# Substitutions in a minibinder against a Streptomyces carrier domain

The binder covered a largely helical face of a Streptomyces carrier domain-containing protein, where exposed leucines lay among charged and polar side chains. No binding was measured: every structure and outcome described here was computed.

Target sequence: MSALSMDSLLETINRCLGEDDDVTLGPDAADADFDDLGLDSLAVLETLNQVERQVGVKVPEELLADVRTPAALLTLVNERAAEPEQAASAG

Starting binder, 86 residues: SDDDEDEEMRRNLRKFKKFVRESKRAVENGEMSAEEAIEEAINYAQEIVDDLKEAKGEDDEEYLKRTFRHLLDYVYGQFEPLIKKR

Computed backbone of the complex, before any changes:
Amino acid sequence: MSALSMDSLLETINRCLGEDDDVTLGPDAADADFDDLGLDSLAVLETLNQVERQVGVKVPEELLADVRTPAALLTLVNERAAEPEQAASAG
Amino acid sequence: SDDDEDEEMRRNLRKFKKFVRESKRAVENGEMSAEEAIEEAINYAQEIVDDLKEAKGEDDEEYLKRTFRHLLDYVYGQFEPLIKKR
Repeated sequence: MSALSMDSLLETINRCLGEDDDVTLGPDAADADFDDLGLDSLAVLETLNQVERQVGVKVPEELLADVRTPAALLTLVNERAAEPEQAASAG
Repeated sequence: SDDDEDEEMRRNLRKFKKFVRESKRAVENGEMSAEEAIEEAINYAQEIVDDLKEAKGEDDEEYLKRTFRHLLDYVYGQFEPLIKKR
């Protein structure tokens, strides 16, 4: 039921980054590799935790190895949210 | 509450990053070896995961493993250039 937008994902990433850095990611960041964006492993972890909580899904660790960009993460999260076993039934 | 747990995790990660940053400066200043700094950072990462395990229980084993892996990736990513500075 809950679909994540790119704007919402980038806002979440920026919240995880912005307290210590002046870096703010815009829509052009969607296709950039996390390494090129300057995201460290902890920023990615924190983003994932918040996204999973917001959407109500769990992303397996093995699938994260193939996720290198915000766009790839968004697609994976929304695909899992659309699966009947992963998402709670909406009345 | 979930908000309190999210904020506590964020605070723990921020403290961890600060610890690693200070350790990097100590290595650069010759105050400790990169190997020693890495060992201390790994011990700190283990302590974070142990605290999470006590708070959340073993039902979140996948979450604990993921957390530890990301902490280790951070440590090795930060110290790898310093190891090559010999």

Binder helix 3 lay across target Ser41, Leu42 and Leu45, while helix 1 reached target Glu19, Asp40 and Arg53. Each candidate introduced substitutions into the working design, the best binder up to that point, and was compared with it.

## Helix 3 and the charged rim

The first candidate was p.Arg69Gln + p.Tyr74Phe. Binder Arg69 had formed a salt bridge with target Glu61, and Tyr74 had rested on target Asp40 and Leu42. The variant complex was predicted to be about as tight as the starting one, which was retained. Gln69 only grazed Glu61, while Phe74 kept both contacts, suggesting that neither the bridge nor the hydroxyl was essential.

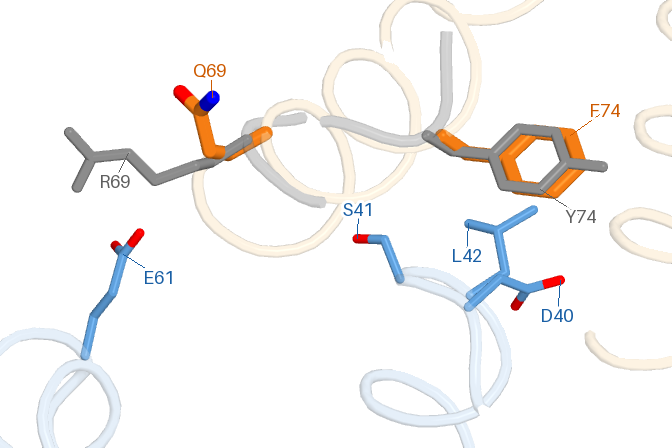
Substitutions p.Arg69Gln + p.Tyr74Phe near target Asp40, Leu42 and Glu61, with old side chains gray, new ones orange and target residues blue. Each close-up shows one of several predicted models, with close polar atoms joined by dashes; only those that persist from model to model count as bonds in the text.

In p.Asp3Ala + p.Glu62Arg, binder Asp3 had paired with target Arg53, and Glu62 had scarcely reached target Glu61. The binder was expected to bind about as tightly, and neither change was kept. Ala3 lost the bridge. Arg62 paired with target Glu52 and hydrogen-bonded to the Val59 backbone, but approached the like-charged Lys58, so gains and losses may have cancelled.

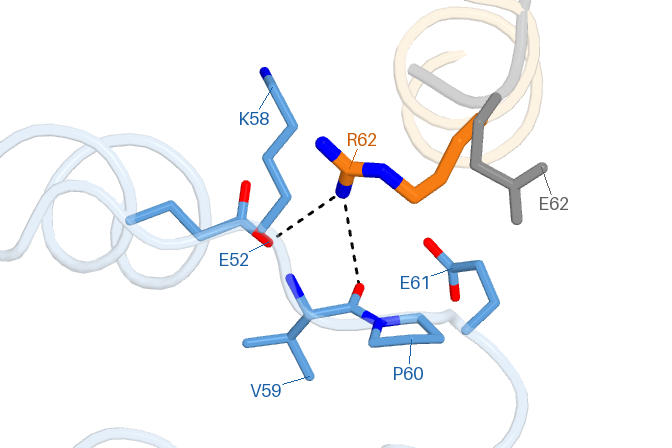
Substitution p.Glu62Arg near target Glu52, Lys58 and Val59.

The candidate p.Glu62Tyr + p.Thr67Arg replaced the same glutamate and a threonine lying against target Leu45. Bearing these substitutions, the binder was modelled to bind less strongly, and was discarded. Tyr62 hydrogen-bonded to the target backbone at Val59 and Glu61, and Arg67 added a bridge to target Glu46. However, binder His70 lost its backbone-involving hydrogen bonds with target Ser41; the larger residues may have displaced helix 3.

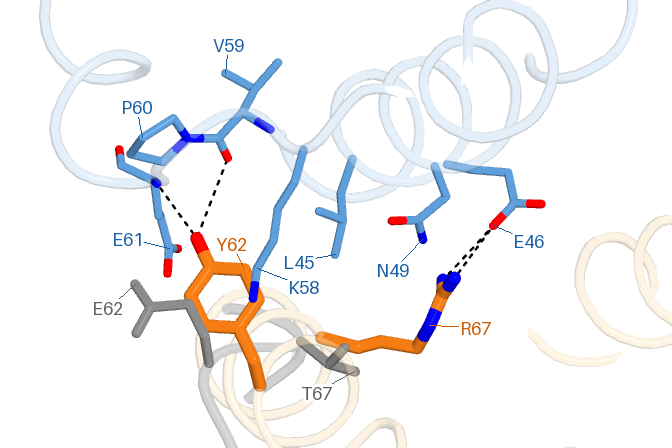
Substitutions p.Glu62Tyr + p.Thr67Arg near target Leu45, Glu46, Val59 and Glu61.

Next, p.Asp2Tyr + p.Arg69Asn altered an aspartate at the fringe of target Arg53 and the partner of target Glu61. The computed complex was about as tight as before, leaving the working design unchanged. Tyr2 leaned on Arg53 and Asn69 made no lasting contact, but binder Arg66 took up the bridge to Glu61, possibly compensating.

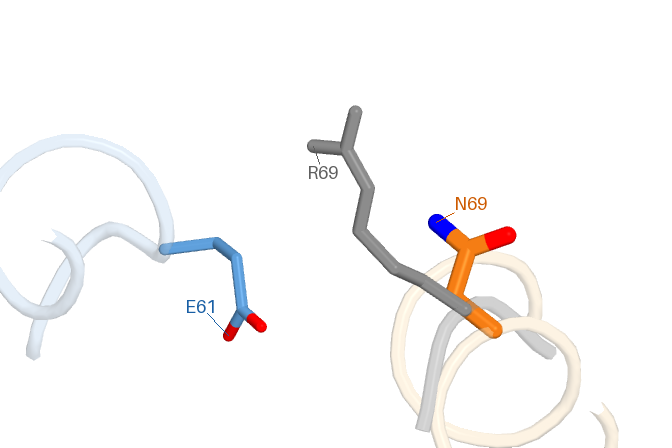
Substitution p.Arg69Asn near target Glu61.

In p.Glu62Thr + p.Leu71Tyr, the peripheral glutamate changed along with a leucine seated on target Leu42. The binder was expected to bind less tightly, and the pair was dropped. Thr62 made no stable contact. Tyr71 reached target Leu42 and Leu45, yet binder His70 lost a hydrogen bond to target Ser41, perhaps because the ring crowded this patch.

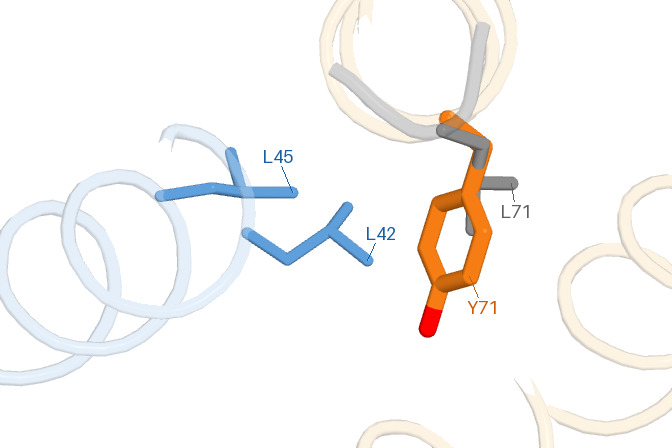
Substitution p.Leu71Tyr against target Leu42 and Leu45.

## The surroundings of target Leu42 and Asn49

The candidate p.Arg10His + p.Lys17Arg changed helix 1, where Arg10 had brushed target Glu46 and Lys17 had bridged to target Asp40 while touching Leu42. It was predicted to bind the target more strongly and became the working design. His10 lay against Glu46 and hydrogen-bonded to it, while Arg17 preserved both lysine contacts. A compact donor may have suited Glu46, and a guanidinium group can engage a carboxylate more extensively than an amine, but the contributions were not separated.

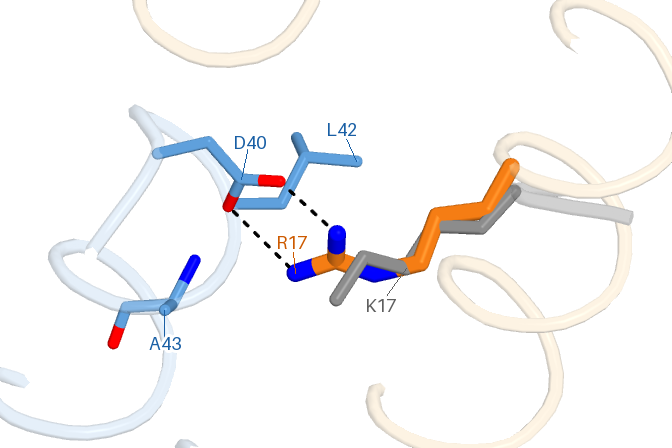
Substitution p.Lys17Arg near target Asp40 and Leu42.

In p.Arg69Leu + p.Leu71Asp, the old residues had contacted target Glu61 and Leu42, respectively. The complex was predicted to be far weaker, and the candidate was rejected. No reliable pose emerged from which to read contacts. Since other replacements of Arg69 had been tolerated, the likelier cause was the charge of Asp71 on a hydrophobic surface.

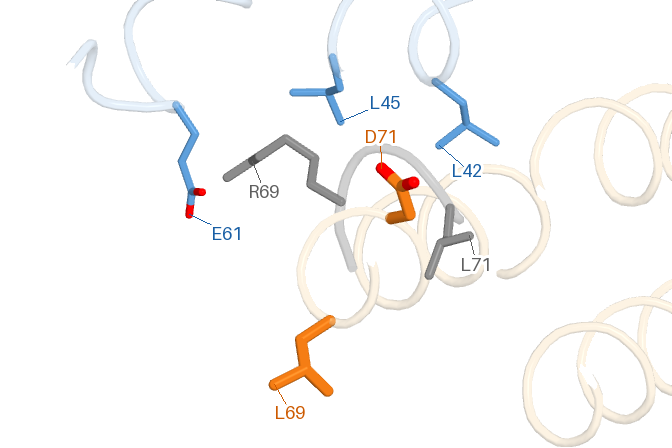
Substitutions p.Arg69Leu + p.Leu71Asp, shown with target Leu42, Leu45 and Glu61.

With p.Tyr63Trp + p.Arg69Tyr, which replaced a tyrosine just reaching target Asn49 and the arginine paired with target Glu61, the binder was expected to bind about as tightly. It was not adopted. Trp63 hydrogen-bonded to Asn49, while Tyr69 found no consistent partner, apparently an even exchange of peripheral contacts.

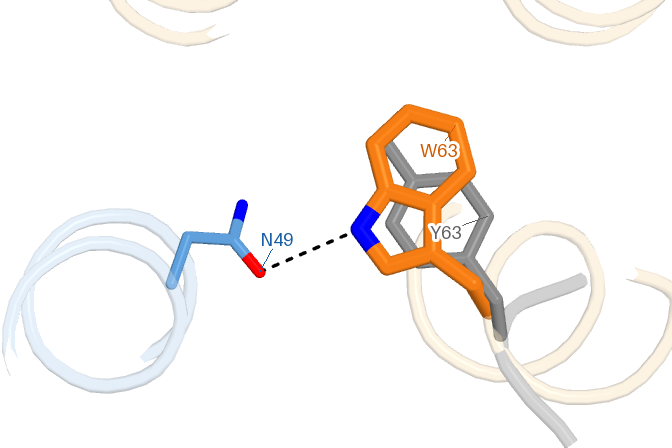
Substitution p.Tyr63Trp beside target Asn49.

## Helix 1, from target Arg53 to the Glu19 loop

In the working design, binder Asp2 now paired with target Arg53, and Glu62 had no persistent contact. Bearing p.Asp2Phe + p.Glu62Thr, the binder showed essentially unchanged predicted strength and was set aside. Phe2 settled on target Arg15 and Gln50, binder Asp3 took over the bridge, and Thr62 remained unengaged. This tolerance of Thr62 pointed to Tyr71 as the earlier liability.

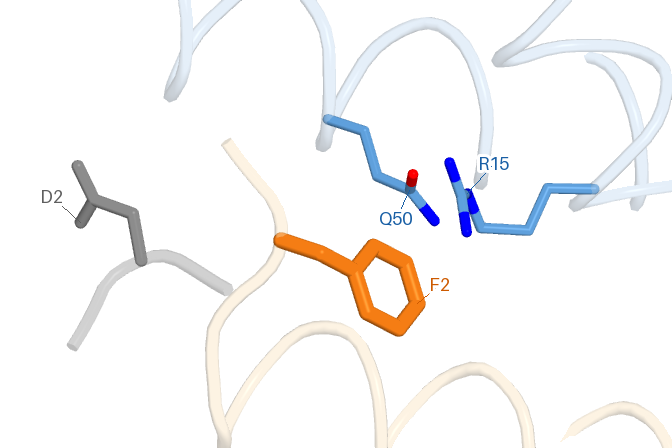
Substitution p.Asp2Phe near target Arg15 and Gln50, with the old binder laid onto the new pose.

The candidate p.Asp2Asn + p.Asp6Asn neutralized two aspartates that both bridged to target Arg53. Its modelled complex was about as tight as that of the working design, which stood. Asn2 disengaged, but Asn6 lay against Arg53 and hydrogen-bonded to it, so a neutral polar partner seemed sufficient.

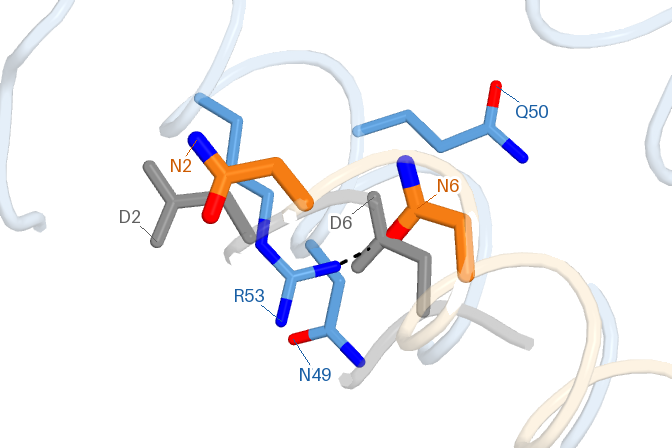
Substitutions p.Asp2Asn + p.Asp6Asn near target Gln50 and Arg53.

In p.Asp2Pro + p.Arg14Glu, that same Asp2 changed together with Arg14, which by then had no regular target contact. The binder was expected to bind more tightly, and both substitutions were carried forward. Pro2 hardly touched target Arg53. Glu14 fitted against target Gly18 and Glu19 and hydrogen-bonded to the Glu19 backbone, despite the nearby like charge. Binder His10, Arg17 and Arg21 gained contacts with target Cys16, Gly18 and Asp20, respectively. Closer seating on this loop plausibly outweighed the repulsion, although Pro2 may also have contributed.

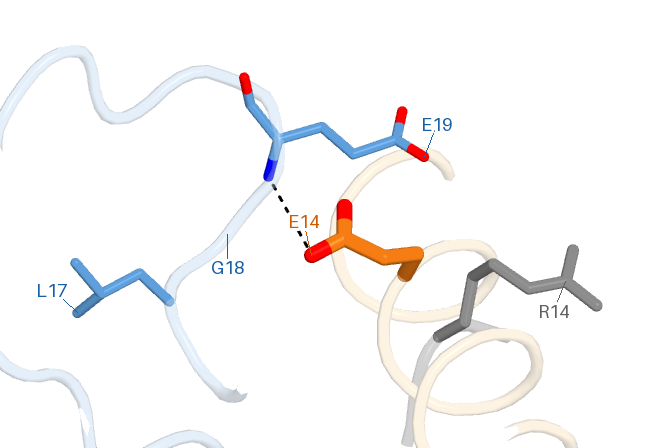
Substitution p.Arg14Glu against target Leu17, Gly18 and Glu19.

The candidate p.Glu14Arg + p.Arg17Lys restored two starting residues, replacing the glutamate on that loop and the arginine touching target Gly18, Asp40 and Leu42. It was computed to bind less strongly and was discarded. Arg14 did not hold the loop, and Lys17 kept Asp40 and Leu42 but missed Gly18, consistent with the loop contacts mattering.

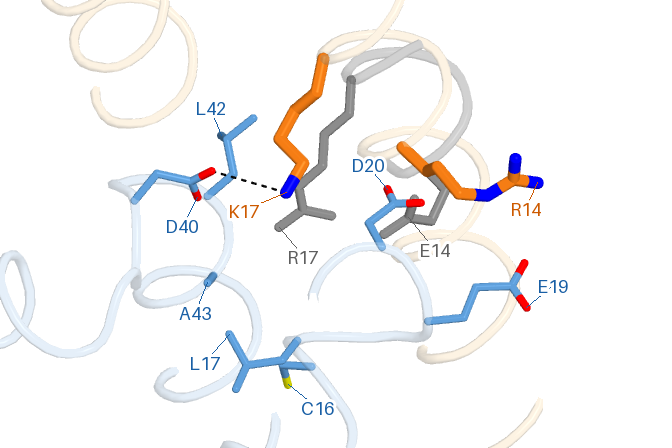
Substitutions p.Glu14Arg + p.Arg17Lys near target Glu19, Asp20, Asp40 and Leu42.

## Target Ser41, Leu45 and Glu61

In p.His70Phe + p.Tyr74Phe, binder His70 had hydrogen-bonded to target Ser41 and Glu61 and covered Val44 and Leu45, while Tyr74 had lain on target Asp40 and Leu42. The complex was predicted to be about equally tight, and the working design stayed. Phe74 preserved its packing. Phe70 gave up the hydrogen bonds but nestled among target Ser41, Val44, Leu45 and Leu64, so nonpolar contact probably compensated.

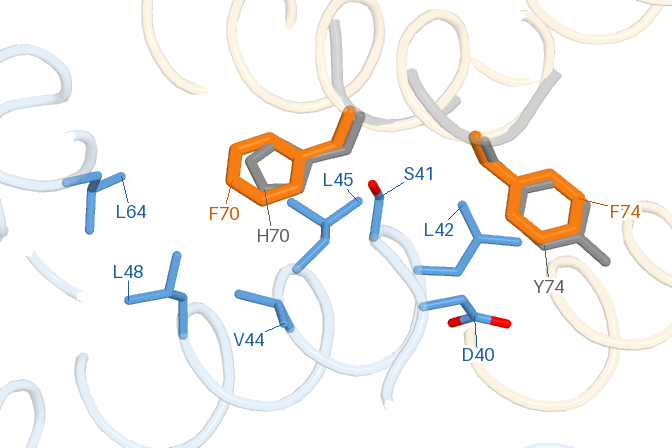
Substitutions p.His70Phe + p.Tyr74Phe near target Ser41, Leu42, Val44, Leu45 and Leu64.

With p.Arg17Lys + p.His70Tyr, replacing that histidine and the arginine spanning target Gly18, Asp40 and Leu42, the binder was expected to bind less tightly. Neither change was kept. Lys17 again missed Gly18. Tyr70 touched only target Ser41 and Leu45, offering neither the hydrogen bonds of histidine nor the broader packing of phenylalanine. Either substitution could have been responsible.

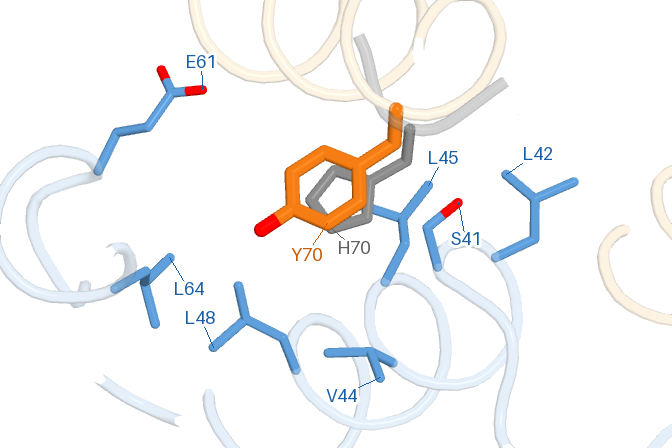
Substitution p.His70Tyr near target Ser41, Val44, Leu45 and Leu64.

In p.Thr67Ile + p.Arg69Ile, binder Thr67 had rested on target Leu45, and Arg69 now only skimmed target Glu61. Predicted binding strength was about the same, so the pair was not retained. The isoleucines reproduced those contacts, suggesting that added hydrophobicity found little further surface to cover.

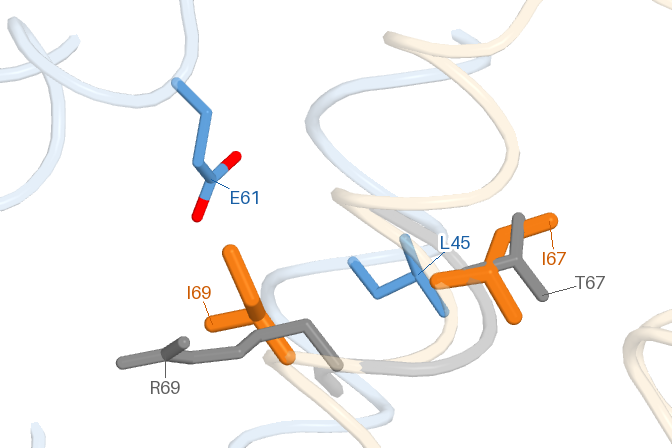
Substitutions p.Thr67Ile + p.Arg69Ile near target Leu45 and Glu61.

The candidate p.Tyr63Phe + p.Arg69Lys changed residues in marginal contact with target Asn49 and Glu61. Its computed complex was about as tight as that of the working design, which remained in place. Phe63 lay against Asn49 and Lys69 bridged to Glu61, but binder Arg66 lost its hydrogen bond to the former and its packing on the latter, possibly offsetting the gains.

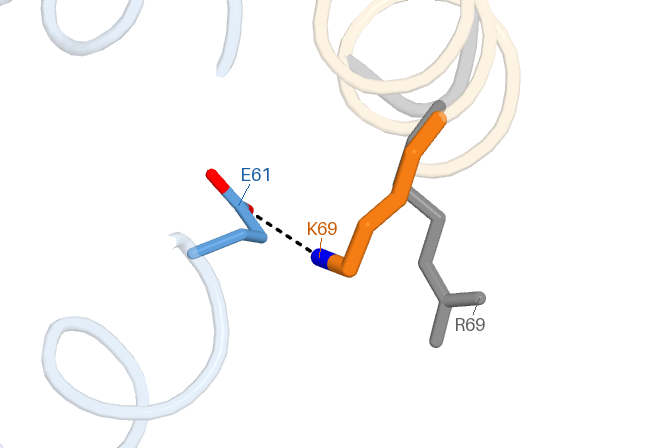
Substitution p.Arg69Lys beside target Glu61.

## The interface as a whole

The best design carried p.Asp2Pro + p.Arg10His + p.Arg14Glu + p.Lys17Arg. It was predicted to bind far more tightly than the starting binder, with a confidently modelled interface.

Final binder: SPDDEDEEMHRNLEKFRKFVRESKRAVENGEMSAEEAIEEAINYAQEIVDDLKEAKGEDDEEYLKRTFRHLLDYVYGQFEPLIKKR

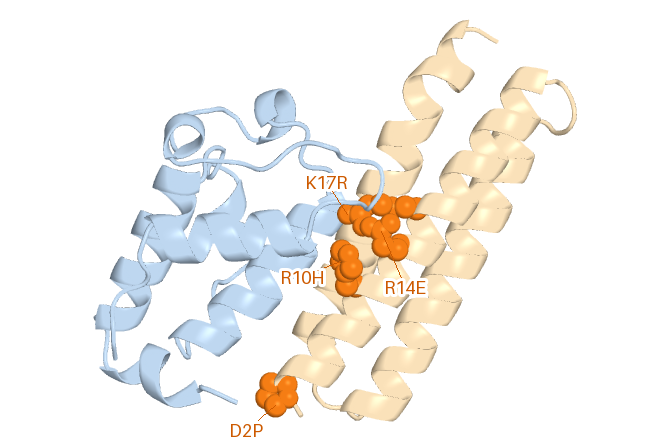
The final complex, with the target pale blue, the binder pale orange and side chains differing from the start as orange spheres.

The predictions favored a closely fitted hydrophobic center. Target Leu42 and Leu45 were covered by leucine at binder position 71, a compact threonine or isoleucine at 67, histidine or phenylalanine at 70, and tyrosine or phenylalanine at 74. Binder Leu13 added packing and Arg66 linked target Leu45, Asn49 and Glu52, although neither was varied.

Both predicted gains came from helix 1, in pairs of substitutions. They favored histidine at binder position 10 against target Glu46, glutamate at 14 on the target's Glu19 backbone, and arginine at 17 spanning target Gly18, Asp40 and Leu42. Binder positions 2, 3, 62, 63 and 69 were comparatively permissive, and extra salt bridges at the rim of helix 3 brought no evident benefit. With the caveat that all were tested in pairs, the predictions argued against aspartate or tyrosine at binder position 71, arginine at 67, tyrosine at 70, and a return to arginine at 14 or lysine at 17.